User: The target is MJ0582, an uncharacterized protein from Methanocaldococcus jannaschii: MKVAIIACQKMVEMGCPGKEACVSCFKAINEKSGAFERYKDVELVAFTTCGGCPGRRFPMRVKLLKTAAGAEAIHIANCTFLQPECPYINFDEICKKLMEELEIPIVFGTHTLVKKGEVVCTCGDNKE

The starting design is a 75-residue minibinder: GHKLSKSARIIVNIVKNYAPELVDEVKRILESGKYGRRILKDGTIIDIPPKDGDLILILRMPNRRLIIIMDDDDQ

Backbone model:
């Protein structure tokens, strides 16, 4: 499974709340743990962010993860949902639209699964 | 490296976790500001396109590839 990660620009800049930037996401990829347990194999092919508040570039960057990087699944990093959760992007609405357009799963979470609304439960729900 | 922007430091940290053998060369390119494509002796391609808003790193290794896209402005 070729996966891509999109994260909160602000949180990545701050060092991912008290951690070295993005270490947990890469540990989860390397160990095939957390949200990546759902795949037989996993290869990280792209990493990006929303582009900064208010996240105008988020939909375009998600599309690029498939069209330019060849992602077969997209994971929104946990830092996007930490407190405070991103107040600008309506992830349920935008991700539903993007999954319909791109025809690949968009999963909430990397090193842990995040259940958020009904969008998480469509294509990329946490089946274990 | 004391001249790296926030986004460039994040890219170096991502490379440290993804392909640590490439860290020194990626860091060198980012510090110099002489962006472009480099082809290493093993055929690995390190490509940092000239800055046009976003800071982008494209790694093409024999068996895998990674694209990193960061916002590099101070806004």
């Amino acid at each position: 499974m070729k996966v891509a990660i999109i994260a909160c620009q602000k949180m990545v800049e701050m060092g991912c709340p008290g951690k070295e930037a993005c270490v947990s996401c890469f540990k989860a990829i390397n160990e095939k743990s957390g949200a990546f347990e759902r795949y037989k194999d996993v290869e990280l092919v792209a990493f990006t962010t929303c582009g900064g508040c208010p996240g105008r570039r988020f939909p375009m960057r998600v599309k690029l993860l498939k069209t330019a990087a060849g992602a077969e699944a997209i994971h929104i990093a946990n830092c996007t949902f930490l407190q405070p959760e991103c107040p600008y992007i309506n992830f349920d609405e935008i991700c539903k639209k993007l999954m319909e357009e791109l025809e690949i799963p968009i999963v909430f979470g990397t090193h842990t699964l995040v259940k958020k609304g009904e969008v998480v439960c469509t294509c990329g729900d946490n089946k274990e | 490296g004391h001249k790296l922007s926030k986004s460039a430091r994040i890219i170096v940290n991502i490379v440290k976790n993804y392909a640590p053998e490439l860290v020194d060369e990626v860091k060198r390119i980012l510090e110099s500001g002489k962006y472009g494509r480099r082809i290493l002796k093993d055929g690995t391609i390190i490509d940092i396109p000239p800055k046009d808003g976003d800071l982008i790193l494209i790694l093409r290794m024999p068996n895998r590839r990674l694209i990193i896209i960061m916002d590099d402005d101070d806004q």

Where does it sit?

Reply: All structures and binding outcomes here are computed predictions, not measurements. The binder's fourth strand pairs with the target's backbone at Val45 and Phe47. Its first helix lies against target Val12, Glu13, Val23, Phe26 and Phe47, while binder Asp54 forms salt bridges with target Arg57 and Arg61.

User: Binder Leu66, in the fourth strand, rests against target Leu44, Val45 and Ala46; binder His2 and Lys51 make no lasting contact. Does His2Arg/Lys51His/Leu66Phe compromise binding relative to the start?

Reply: No, it's a predicted improvement, and this design becomes the parent for further mutations. Phe66 keeps leucine's contacts and also reaches target Phe47, while the other two positions stay unengaged. The larger ring plausibly covers this hydrophobic patch better, though no mutation is isolated.

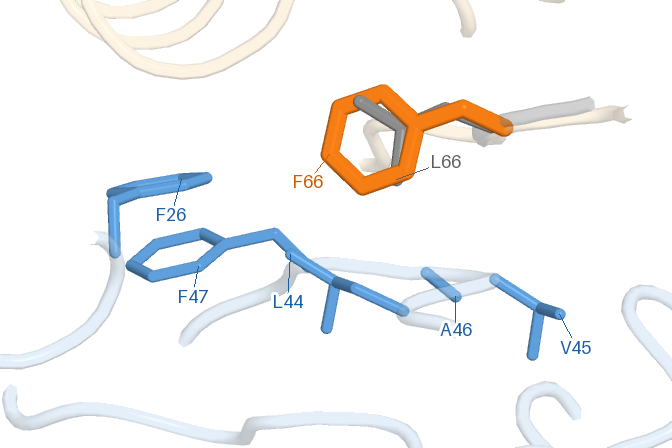
Leu66Phe, with the old side chain gray, the new one orange, and target Phe26, Leu44, Val45, Ala46 and Phe47 blue. Here and below, any dashes link polar atoms that lie close in one sampled model; the text counts only contacts that most of the models share.

User: Binder Tyr18, in the first helix, leans on target Phe26. Should Tyr18Phe be considered a downgrade from the parent?

Reply: Yes, a predicted downgrade, so the parent stays. Phe18 leaves Phe26 and only grazes target Leu44, and binder Lys6 loses its salt bridge to target Glu13. In this background, the hydroxyl may help position the ring and its helix.

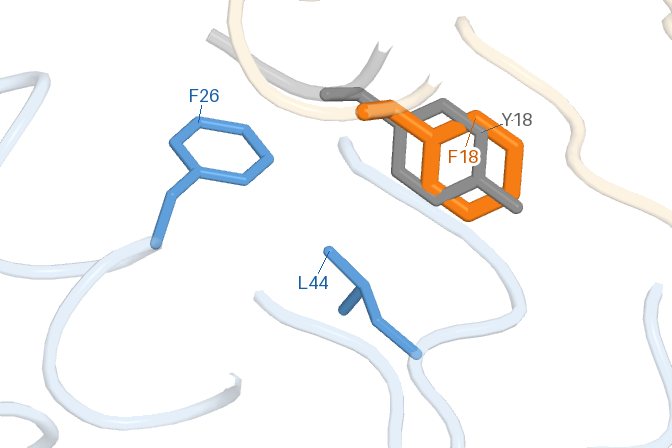
Tyr18Phe beside target Phe26 and Leu44.

User: Binder Lys3 sits in a loop without steady target contact. Is Lys3Pro tolerated without loss of affinity?

Reply: Yes, with predicted affinity about unchanged, and the parent is kept. Proline doesn't engage the target either, which probably explains the tolerance.

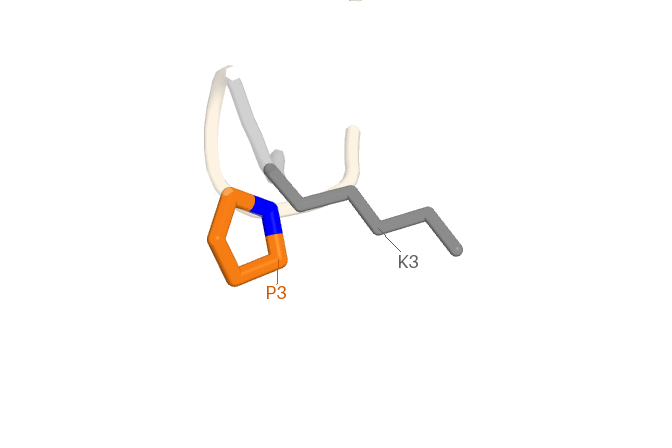
Lys3Pro, with no target residue close enough to show.

User: Binder Ile14, in the first helix, touches target Phe26 and Phe47; binder Glu21, in the second, has no target partner, like Lys3. Does Lys3Pro/Ile14Thr/Glu21Lys make this a better binder?

Reply: No, it's predicted to be no different, and isn't carried forward. Thr14 touches both rings, perhaps because threonine keeps isoleucine's branched shape and a methyl group. The other two remain off the interface.

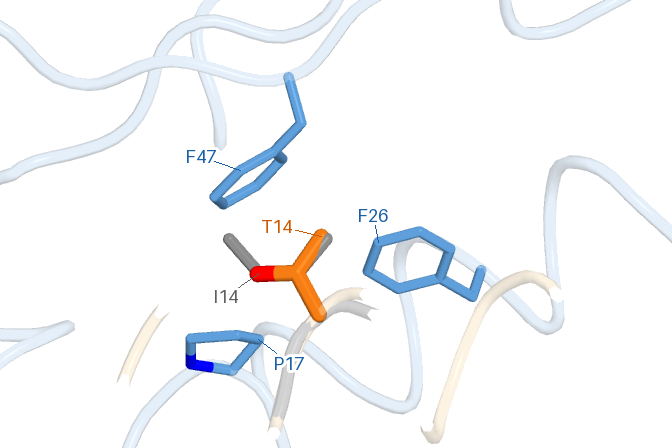
Ile14Thr with target Pro17, Phe26 and Phe47.

User: Binder Asp71, in the loop after the fourth strand, forms salt bridges with target Arg57 and Arg61. Can you tell me whether Asp71Asn improves or worsens binding?

Reply: It improves predicted binding, giving a new parent. Asn71 hydrogen-bonds to both arginines and settles against target Gly51, bonding to its backbone. An amide can donate as well as accept hydrogen bonds, which may suit this spot better than a charge.

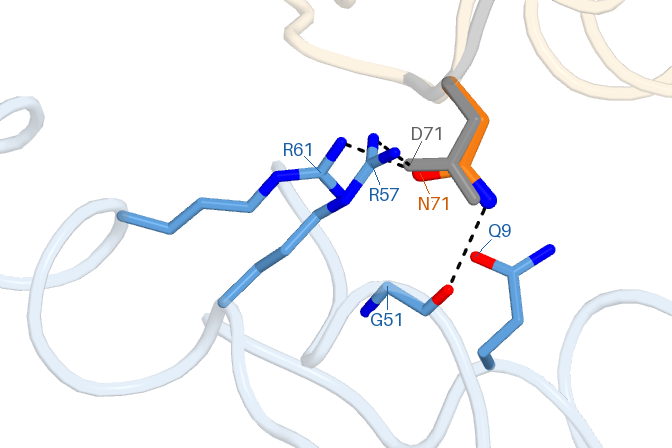
Asp71Asn among target Gln9, Gly51, Arg57 and Arg61.

User: Binder Glu31, in the second helix, has no regular target contact. Does Glu31Gln compromise binding relative to the parent?

Reply: No, it's predicted to match the parent, which stays. Gln31 is also off the interface, so the charge there seems to matter little.

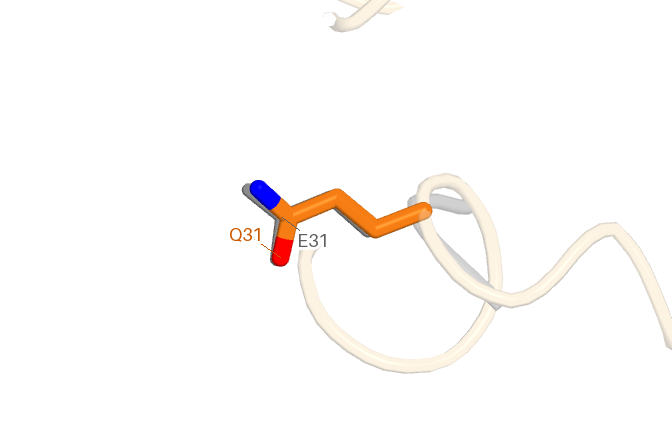
Glu31Gln, with no target residue nearby.

User: Binder Ile10, in the first helix, lies against target Val12 and Glu13. Should Ile10Asp count as a downgrade?

Reply: Probably, though the prediction carries some doubt, and Ile10 is retained. Asp10 still touches Val12 and hydrogen-bonds to target Gln9, but puts a negative charge beside Glu13. That repulsion may outweigh the new bond.

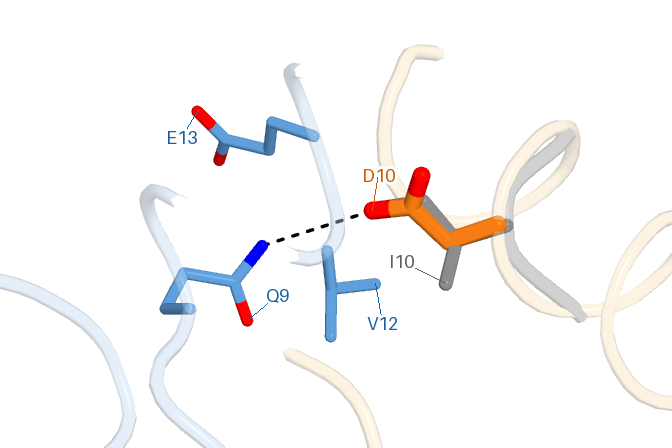
Ile10Asp facing target Gln9, Val12 and Glu13.

User: Binder Arg65, in the fourth strand, only brushes target Glu43, Leu44, Val45 and Ala69. Is Arg65Met tolerated without loss of affinity?

Reply: Yes, modelled affinity is essentially unchanged, and the parent stands. Met65 skims the same residues, suggesting that this position doesn't need a positive charge.

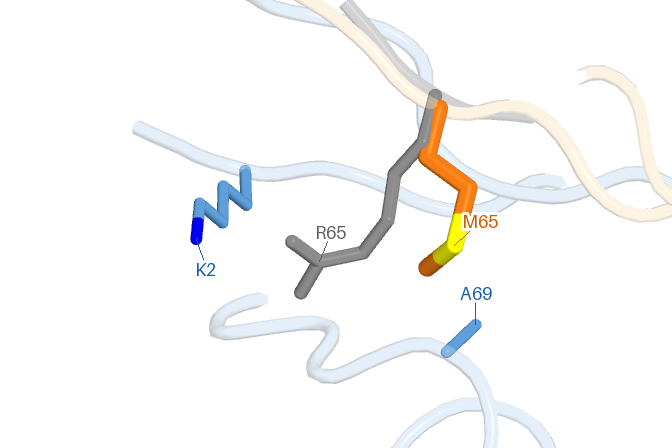
Arg65Met near target Lys2 and Ala69.

User: Binder Ile69, in the same strand, touches target Leu64, and its backbone hydrogen-bonds to target Phe47 and Thr48. Does Ile69Ser make a better binder?

Reply: No, it's predicted to make a far worse one, and is dropped. Ser69 keeps the backbone bonds but loses Leu64. Binder Lys6 also loses its salt bridge to target Glu13, and binder Asn71 its bond to target Arg57. Strand pairing apparently needs support from hydrophobic bulk that a small, polar serine can't supply.

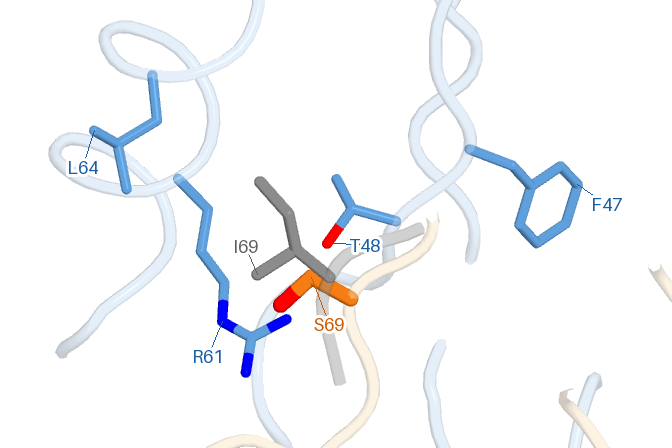
Ile69Ser with target Phe47, Thr48, Arg61 and Leu64.

User: Binder Ala8 is in the first helix but doesn't steadily touch the target. Does Ala8Glu improve or worsen binding?

Reply: Neither; the prediction looks neutral, so the parent remains. Glu8 finds no target partner, which likely explains why the added charge is harmless.

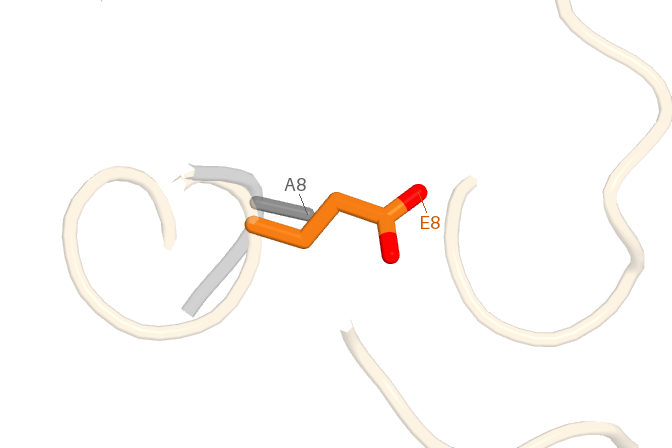
Ala8Glu, with no target residue in range.

User: Binder Tyr18 touches target Phe26, while binder Ala19, in a loop, and Ile58, in the third strand, make no stable contact. Does Tyr18Phe/Ala19His/Ile58Thr compromise binding?

Reply: Yes, it compromises predicted binding and is set aside. Phe18 touches target Phe26, Ile29 and Leu44, and the other two stay unengaged. However, binder Lys6 loses target Glu13, and binder Phe66 loses target Ala46. The binder may sit differently, but no single mutation can be blamed.

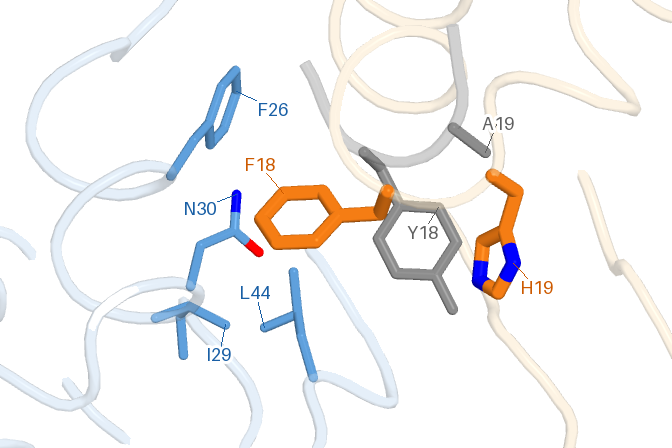
Tyr18Phe/Ala19His with target Phe26, Ile29, Asn30 and Leu44.

User: Binder Ile14 and Tyr18 share target Phe26, with Ile14 also reaching Phe47; binder Ser32, in the second helix, is off the interface. Is Ile14Thr/Tyr18Phe/Ser32Thr a downgrade from the parent?

Reply: No, it's essentially a lateral move in the predictions, and the parent is kept. Thr14 and Phe18 preserve those contacts, and Thr32 adds none. Binder Lys6 keeps its salt bridge to target Glu13, unlike in both earlier Phe18 designs, so the cost of losing the hydroxyl may depend on how the helix settles.

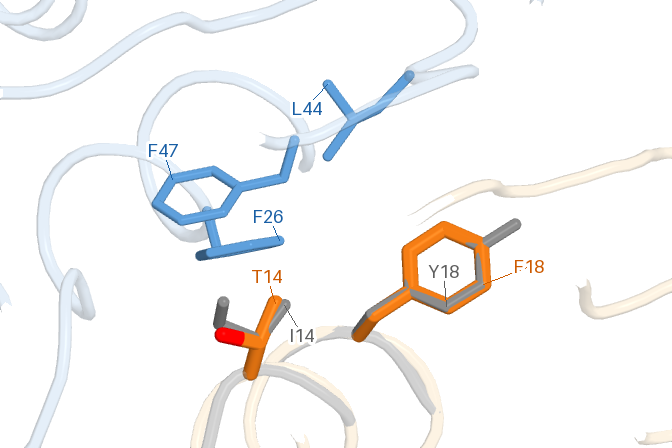
Ile14Thr/Tyr18Phe beside target Phe26, Leu44 and Phe47.

User: Binder Ile10 touches target Val12 and Glu13. In the fourth strand, binder Ile67 pairs with target Val45 and Phe47 and touches Ala69, while binder Met70 rests on target Phe47 and Thr49. Is Ile10Leu/Ile67Phe/Met70Leu tolerated without loss of affinity?

Reply: Yes, computed affinity is about the same, leaving the parent in place. Leu10 keeps its contacts, and Phe67 adds target Ala46 and Ala68. Leu70 loses methionine's packing but makes a backbone hydrogen bond to target Arg61, and binder Ile69 slips off target Leu64. Gains and losses may cancel.

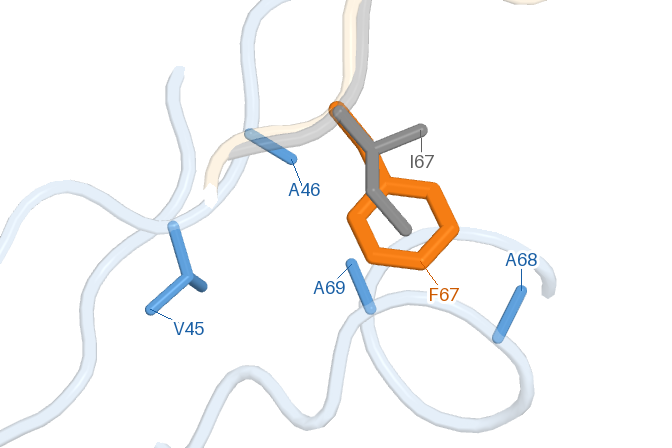
Ile67Phe with target Val45, Ala46, Ala68 and Ala69.

User: Binder Asp47 and Pro49, in the second strand, lack steady target contacts, as does Glu31. Does Glu31Gln/Asp47Glu/Pro49Lys make a better binder?

Reply: Yes, slightly better by prediction, and it becomes the parent. None of the new side chains engages the target. Binder Ile69 gains contact with target Arg61, while binder Asn71 loses its bond to target Arg57. These contacts don't clearly explain the gain.

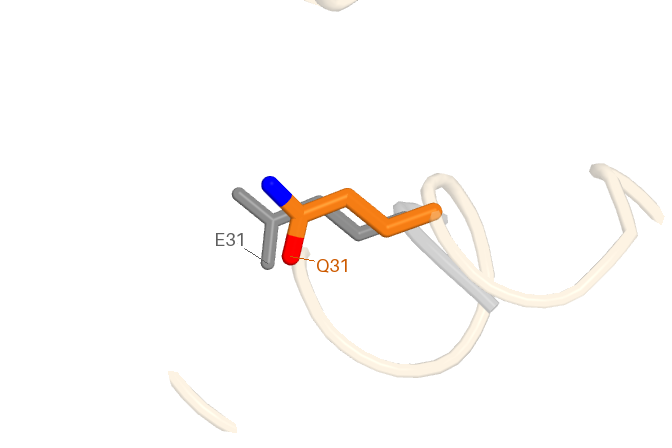
Glu31Gln, with no target residue near enough to draw.

User: Which design is best overall?

Reply: That one, which is predicted to bind far better than the start. It carries His2Arg/Glu31Gln/Asp47Glu/Pro49Lys/Lys51His/Leu66Phe/Asp71Asn, and its His51 now touches target Leu64.

Its sequence is: GRKLSKSARIIVNIVKNYAPELVDEVKRILQSGKYGRRILKDGTIIEIKPHDGDLILILRMPNRRFIIIMNDDDQ

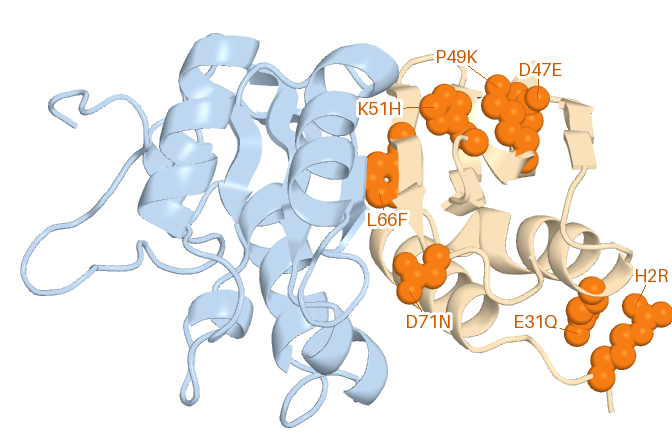
The final complex, with the target pale blue, the binder pale orange, and side chains that differ from the start as orange spheres.

User: What does this target want from a binder?

Reply: The predictions favor a strand that pairs with target Val45 and Phe47 through binder positions 67 and 69, backed by hydrophobic side chains: isoleucine at 69 and probably phenylalanine at 66. Near target Gly51, Arg57 and Arg61, they favor asparagine over aspartate at binder 71, while the untested binder Asp54 supplies salt bridges.

Along the binder's first helix, they favor an aliphatic residue at 10, isoleucine or threonine at 14, and tyrosine as the safer ring at 18 against target Phe26, with binder Lys6 bridging to target Glu13. They argue against a small polar residue at binder 69 above all, and probably against a negative charge at binder 10.